Nanobody design against a Nitrospira DUF2442 domain-containing protein

Target sequence: MVTNEPRISTIEVSDETITAQLTDGRKISVPLVWSWRLTNATPEQRKNFQIIGNGHGVHWPDVDEDISAIGMLEGLPARPVKHPV

Starting nanobody sequence: QVQLVESGGGLVQVGGSLRLSCVVSGSIFSRSMVGWYRQAPGKRREMVADITSDGYTEYAGSVKGRFTISRDNAKKTSYLQMNNVKPEDTGVYYCRLLFFTAYWGQGTQVTVSS

Structure prediction before any mutation:
Amino acid sequence: MVTNEPRISTIEVSDETITAQLTDGRKISVPLVWSWRLTNATPEQRKNFQIIGNGHGVHWPDVDEDISAIGMLEGLPARPVKHPV
Amino acid sequence: QVQLVESGGGLVQVGGSLRLSCVVSGSIFSRSMVGWYRQAPGKRREMVADITSDGYTEYAGSVKGRFTISRDNAKKTSYLQMNNVKPEDTGVYYCRLLFFTAYWGQGTQVTVSS
């Protein structure tokens, strides 16, 4: 049961990481290279973000990138597997 | 592979109603934020409605009170119920699935005629 989904209060993009501060006190960093669009963005474009979905995600209008809090916590999306593990 | 297929678009009269559907192939649907976006000719694509995995909804001001987004996790489907449509609602409507990053459907045309 998903009743307390993670919510982002703020986000920072460095030359190597994307780091989210969550409202429950956790701090999550993922490699910048997970986002092609942010990797190729200028520092100014990386700083221009909007919190969306009441903290469920972040939108960067200058590079048209969206990243979800759940995706950051669970990592890069797994493709549907053809064969069960 | 994650694939999104929109359907339900078409011609609708001003003041009428239309229901769009987005069927998603992929196990990440139930944990993803789902959205509907639209693009009119000569304009940027804009958010219309979003629904989070836990059911929080958000609407563009121009459609609030007229459109309703919903989801059925068992069917891996999102719906956009469009009521009291206006000429400015004309455009291509895209389903968007957000897990880590966004996945987009091909779009379905909605045309509002007077």

At the starting site, the binder's CDR3 lay along the target's D66 to S68 strand and reached a hydrophobic patch around W34, while CDR2 met target E5, R7 and G53 to H56. Numbering is sequential along each chain rather than by an antibody scheme. All structures and effects reported here come from prediction, not measurement.

E58M+L98R+F99H+F100L was flagged for a predicted affinity loss against the starting design. No reliable binding geometry emerged. The mutations replaced E58, which had hydrogen bonded to the target's G53 backbone, and three hydrophobic CDR3 residues, including F100 against target V30, W34 and M72. Less nonpolar coverage may have hurt.

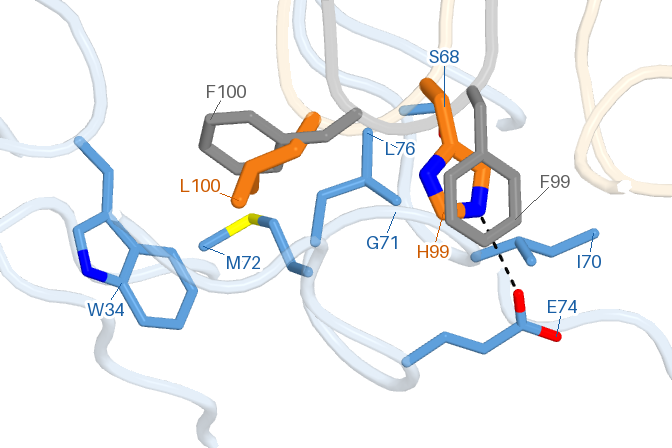
F100L and F99H near target W34, S68 and I70, with old side chains gray, new ones orange and target residues blue. In every panel, a dashed line is a polar contact in that particular model; some don't hold up in repeat predictions, and the text doesn't count them.

With D54E+F100Y in place, the binder was predicted to fall far short of the starting design. D54 had formed a salt bridge with target R7, and tyrosine added a hydroxyl to a ring in hydrophobic surroundings. The model could not place this variant confidently, leaving the cause open.

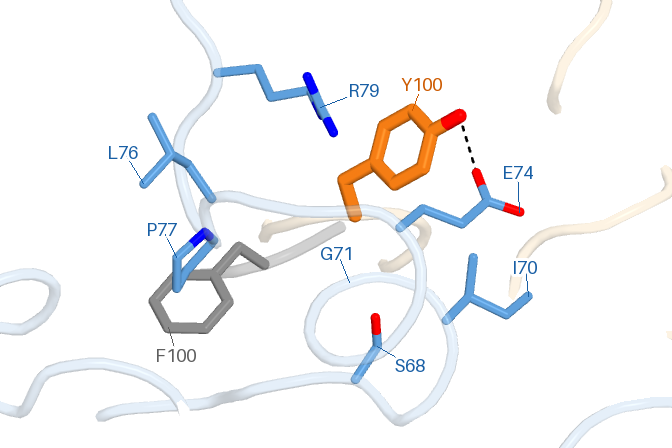
F100Y with target S68, G71 and L76.

The D54E+F99W+F100Y variant was predicted to engage the target less strongly than the starting design. It also enlarged the ring at binder position 99, which had rested on target I70, G71 and E74. Its placement was too uncertain to explain the result.

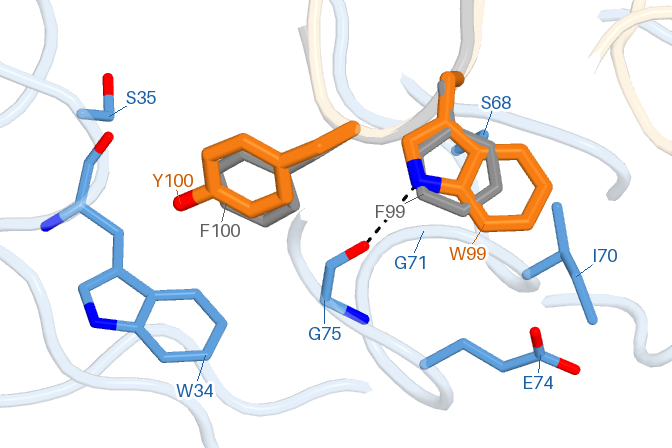
F100Y and F99W with target W34, I70 and E74.

For L98R+F99W, predicted affinity stayed about level with the starting design. R98 exchanged leucine's packing on target I67 and S68 for contact with I52 and a salt bridge to D66. W99 kept the old contacts and hydrogen bonded to the target's G75 backbone, but F100 lost its backbone bond to target S68. Gains and losses may have cancelled, and the starting design was kept.

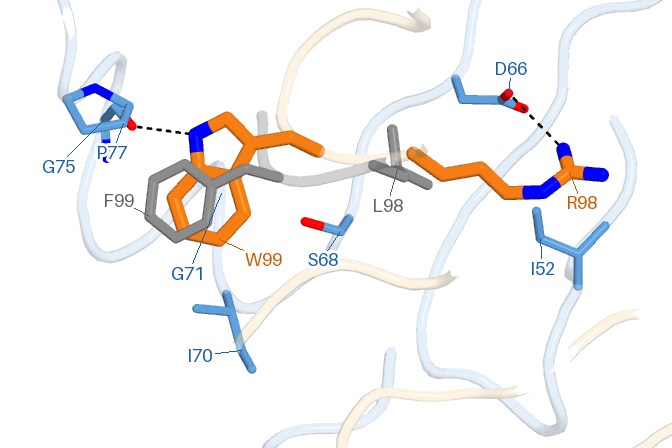
F99W and L98R with target D66, S68 and G75.

T52I+F100Y drew a flag for lower predicted affinity than the starting design. T52 had sat against target G53 and H56, and isoleucine replaced its hydroxyl with hydrocarbon. Without a dependable complex, neither mutation could be singled out.

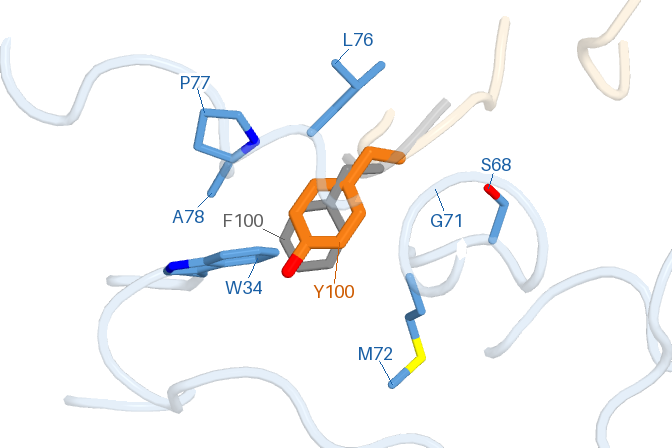
F100Y with target W34, M72 and L76.

With R31L+T52S+S53R in place, the binder underperformed the starting design in the prediction, and its position was unresolved. Leucine could not reproduce R31's salt bridge to target E74, and a long cation replaced the serine that had hydrogen bonded to target E5.

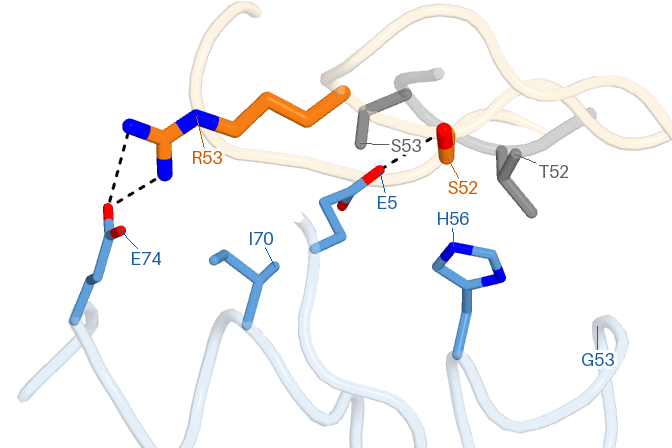
S53R and T52S with target E5, H56 and E74.

The S53G+D54E+F99W variant was predicted to engage the target more strongly than the starting design. G53 gave up serine's hydrogen bond to target E5. The longer E54 kept the salt bridge to target R7 and added hydrogen bonds to T3 and E5, losing the one to H56, while W99 preserved phenylalanine's contacts. A closer hold on the target's N-terminal segment plausibly helped, although D54E had also appeared in two weaker designs, both with F100Y. All three mutations were carried forward.

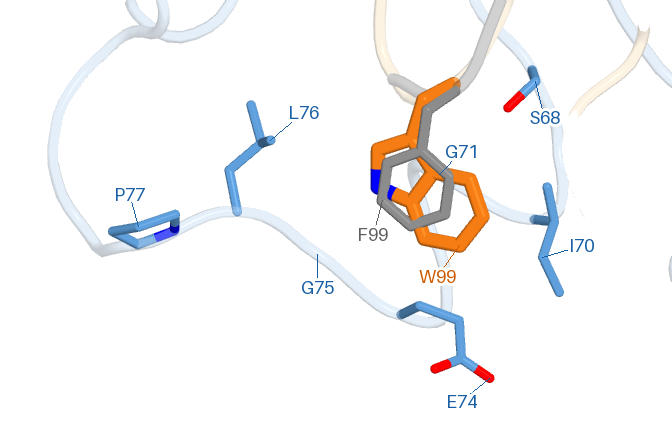
F99W with target S68, I70 and G71.

For R31N+E54N+Y56F+W99Y, predicted affinity dropped sharply from the best design so far, with no trustworthy complex. The binder lost the charges that had paired with target E74 and R7, a possible cause, and its rings beside target N54 and I70 changed too.

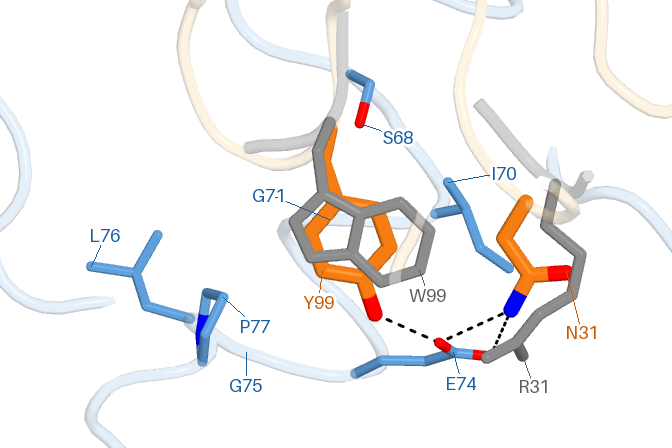
W99Y and R31N with target I70, G71 and E74.

T52K+L98F was flagged for a large predicted affinity loss against the best design so far. K52 added a salt bridge to target E5, and F98 extended leucine's packing to target I52 and G57. However, binder E54 lost its packing on target T3 and a backbone hydrogen bond to E5. The bulkier residues may have disturbed that fit, but the contacts did not explain so large a drop.

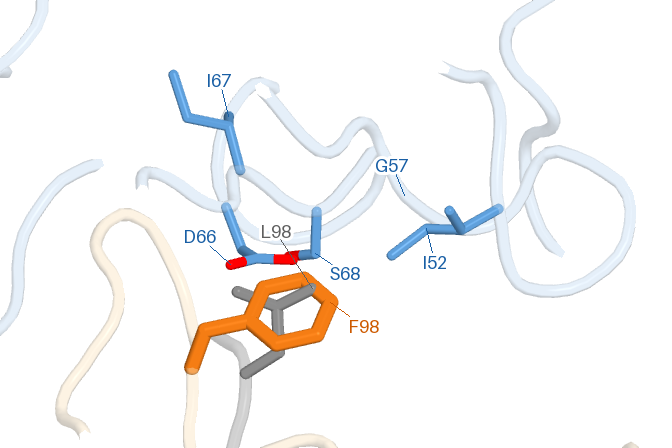
L98F with target I52, G57 and D66.

With R31E+G53E+E54Q+A102W in place, the binder was predicted to trail the best design so far by a wide margin. No clear binding mode was found. Glutamates at positions that had faced target E74 and E5 could have been repelled, Q54 lacked the charge to pair with target R7, and W102 added bulk near target D66.

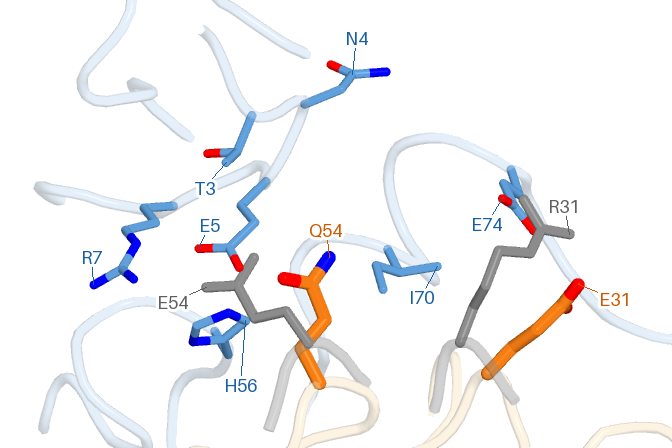
E54Q and R31E with target E5, R7 and E74.

The E54K+R96I+F100Y+Y103K variant was modelled as binding far less strongly than the best design so far. It could not be placed reliably. K54 put a positive charge where target R7 had met a negative one, and I96 removed the salt bridge to target D66. Y103 had made no consistent target contact.

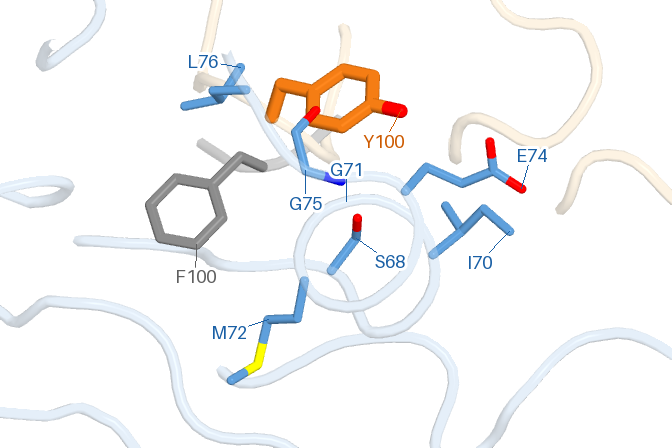
F100Y with target S68, G71 and M72, the variant overlaid on the earlier design's pose.

For E54D+E58D+R96G+F100L, predicted affinity diminished versus the best design so far. The binder shifted, and the shorter D54 lost glutamate's bonds while staying near the like charge of target E5. D58 lost the hydrogen bond to target G53, and G96 the salt bridge to target D66. L100 still reached the hydrophobic patch but lost its backbone bond to target S68. The shortened side chains may have loosened the fit.

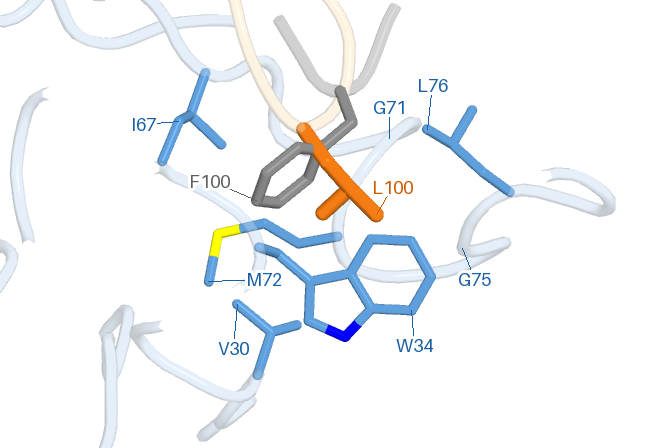
F100L with target V30, W34 and M72.

D50M+G53S+R96D+F100Y was flagged for a large predicted affinity gain over the best design so far. The binder settled differently, with framework Y37 packing against and hydrogen bonding to target H59. M50 packed on target G53, where aspartate had made no stable contact, and the restored S53 hydrogen bonded to target E5. Y100 moved from phenylalanine's site to lie against target W34, G75 and L76. D96 traded a salt bridge for a like charge beside target D66, which does not explain a gain. Since every earlier design with F100Y had lost, tyrosine probably depended on this new setting. All four mutations were carried forward.

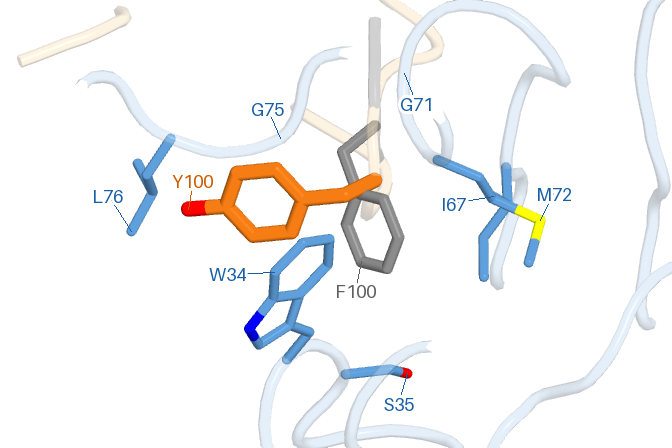
F100Y with target W34, G75 and L76.

With R31L+W99F+Y100F+T101S in place, the binder was predicted to perform far below the best design so far. L31 lost the salt bridge to target E74, F99 lost the backbone pairing with target S68, and S101 kept the hydrogen bond to target E65 but not R37. F100 reached back toward target V30 and M72. The binder moved and Y37 left target H59, suggesting that the previous arrangement had come apart.

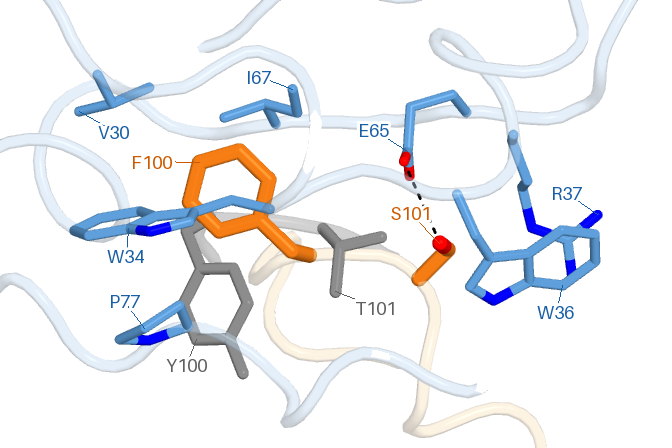
Y100F and T101S with target W34, R37 and E65.

The S53L+L98I variant was predicted to engage the target more strongly than the best design so far. L53 hydrogen bonded to target E5 through its backbone and packed on target I70, a contact W99 gave up. Binder T52 also gained a hydrogen bond to target E5. I98 kept leucine's contacts with target D66 to S68, and its branched side chain may have favored an extended backbone there. Neither effect was isolated, and both mutations were carried forward.

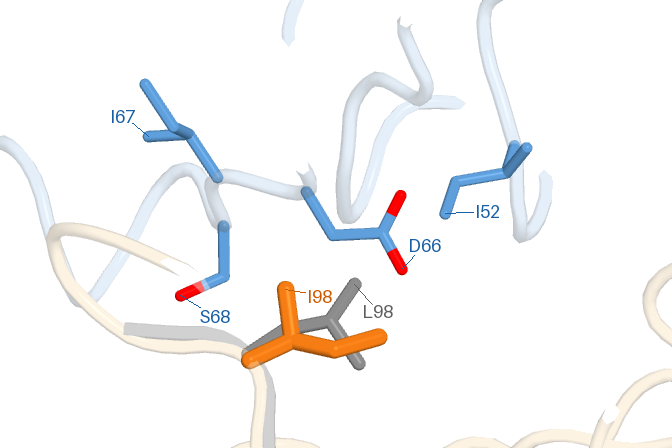
L98I with target D66, I67 and S68.

For M33Y+Y56V+Y100G, predicted affinity fell far below the best design so far, and the model settled on no convincing complex. A rigid ring replaced the flexible methionine against target I52 and H56. Removing the rings that had covered target M1, N54, W34 and L76 probably cost packing.

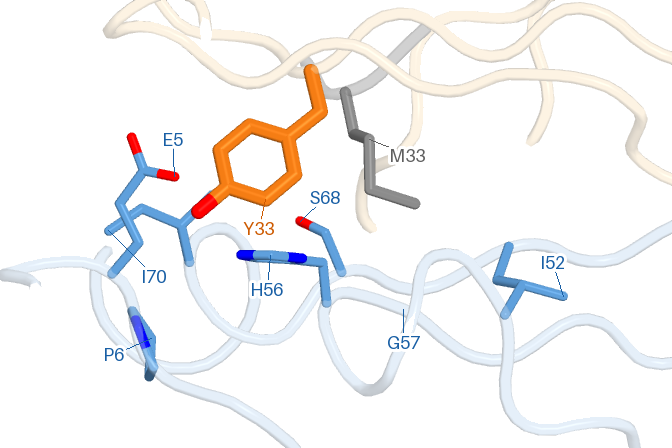
M33Y with target I52, H56 and G57.

L53M+E58N+Y100L+T101I drew a flag for a large predicted affinity loss against the best design so far. Placement was uncertain. Isoleucine lacked the hydroxyl of T101, which had hydrogen bonded to target R37 and E65, and the other mutations altered residues touching target I70, N54 and W34.

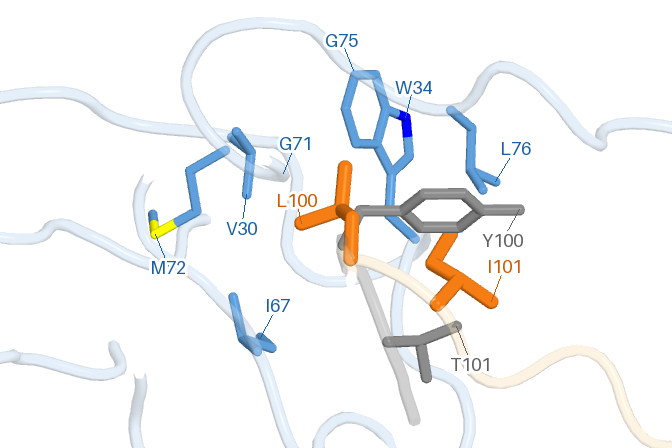
Y100L and T101I with target W34, I67 and L76.

With L53R+I98L+W99Y+T101S in place, the binder was predicted to underperform the best design so far by a large margin. R53 added a salt bridge to target E74, but Y99 lost the backbone bonds to target S68, L98 no longer packed on target I67 and S68, and S101 lost target R37. The weaker CDR3 fit apparently outweighed the new charge pair.

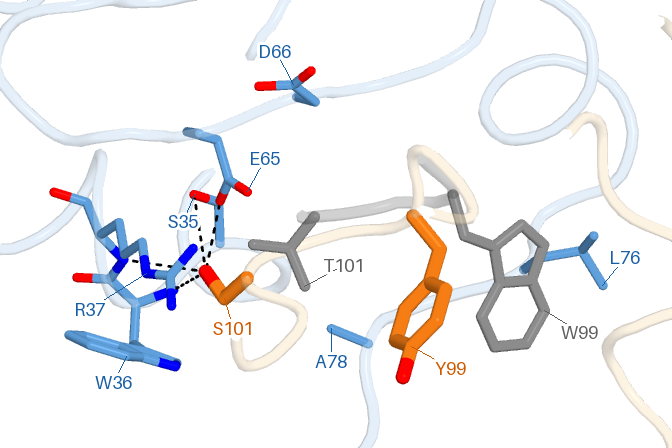
W99Y and T101S with target R37, E65 and D66.

The E54D+D96R+I98L+T101S variant was predicted to engage the target far less strongly than the best design so far. R96 regained the salt bridge to target D66 but approached the like charge of target R37. L98 kept isoleucine's contacts, whereas D54 lost target T3 and N4, and S101 lost its hydrogen bonds. The binder shifted and Y37 left target H59, so the restored salt bridge seemed insufficient to offset the wider losses.

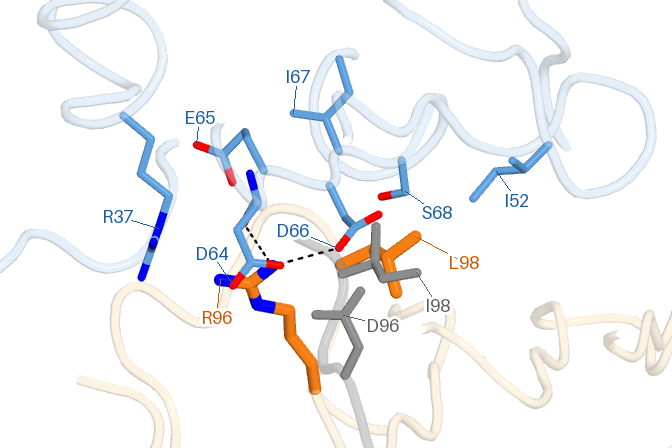
I98L and D96R with target R37, D66 and S68.

The best design overall carried D50M+S53L+D54E+R96D+L98I+F99W+F100Y. It was predicted to bind far better than the start, with a confidently modelled interface.

Final sequence: QVQLVESGGGLVQVGGSLRLSCVVSGSIFSRSMVGWYRQAPGKRREMVAMITLEGYTEYAGSVKGRFTISRDNAKKTSYLQMNNVKPEDTGVYYCDLIWYTAYWGQGTQVTVSS

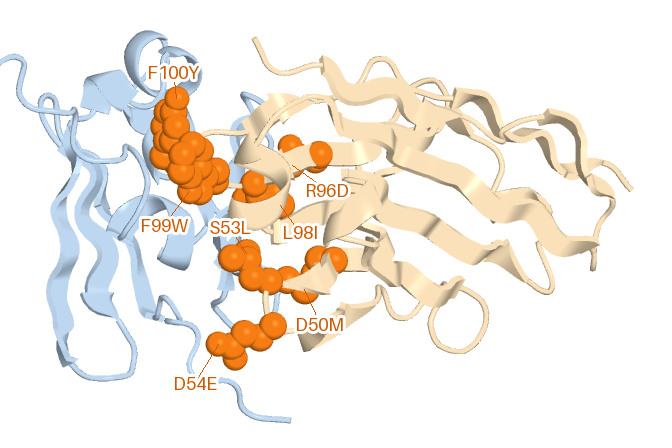
The final complex, with the target pale blue, the binder pale orange and side chains that differ from the start as orange spheres.

The predictions favored a CDR3 hydrogen bonded along the target's D64 to S68 strand, with a branched hydrophobic residue at binder position 98, tryptophan at 99, an aromatic ring at 100 against target W34 and L76, and threonine at 101 for target R37 and E65. In CDR2 they favored methionine at 50, leucine at 53 against target I70, glutamate at 54 reaching target T3 to E5, and tyrosine at 56 over target G53 to H56. Binder M33 and Y37 supported these contacts at target I52, H56 and H59.

The predictions argued against shortening or neutralizing E54, replacing T101 or shrinking W99, though these changes were only tried in combinations. They also argued against judging a mutation by a new salt bridge alone, since several designs gained one and still lost predicted affinity.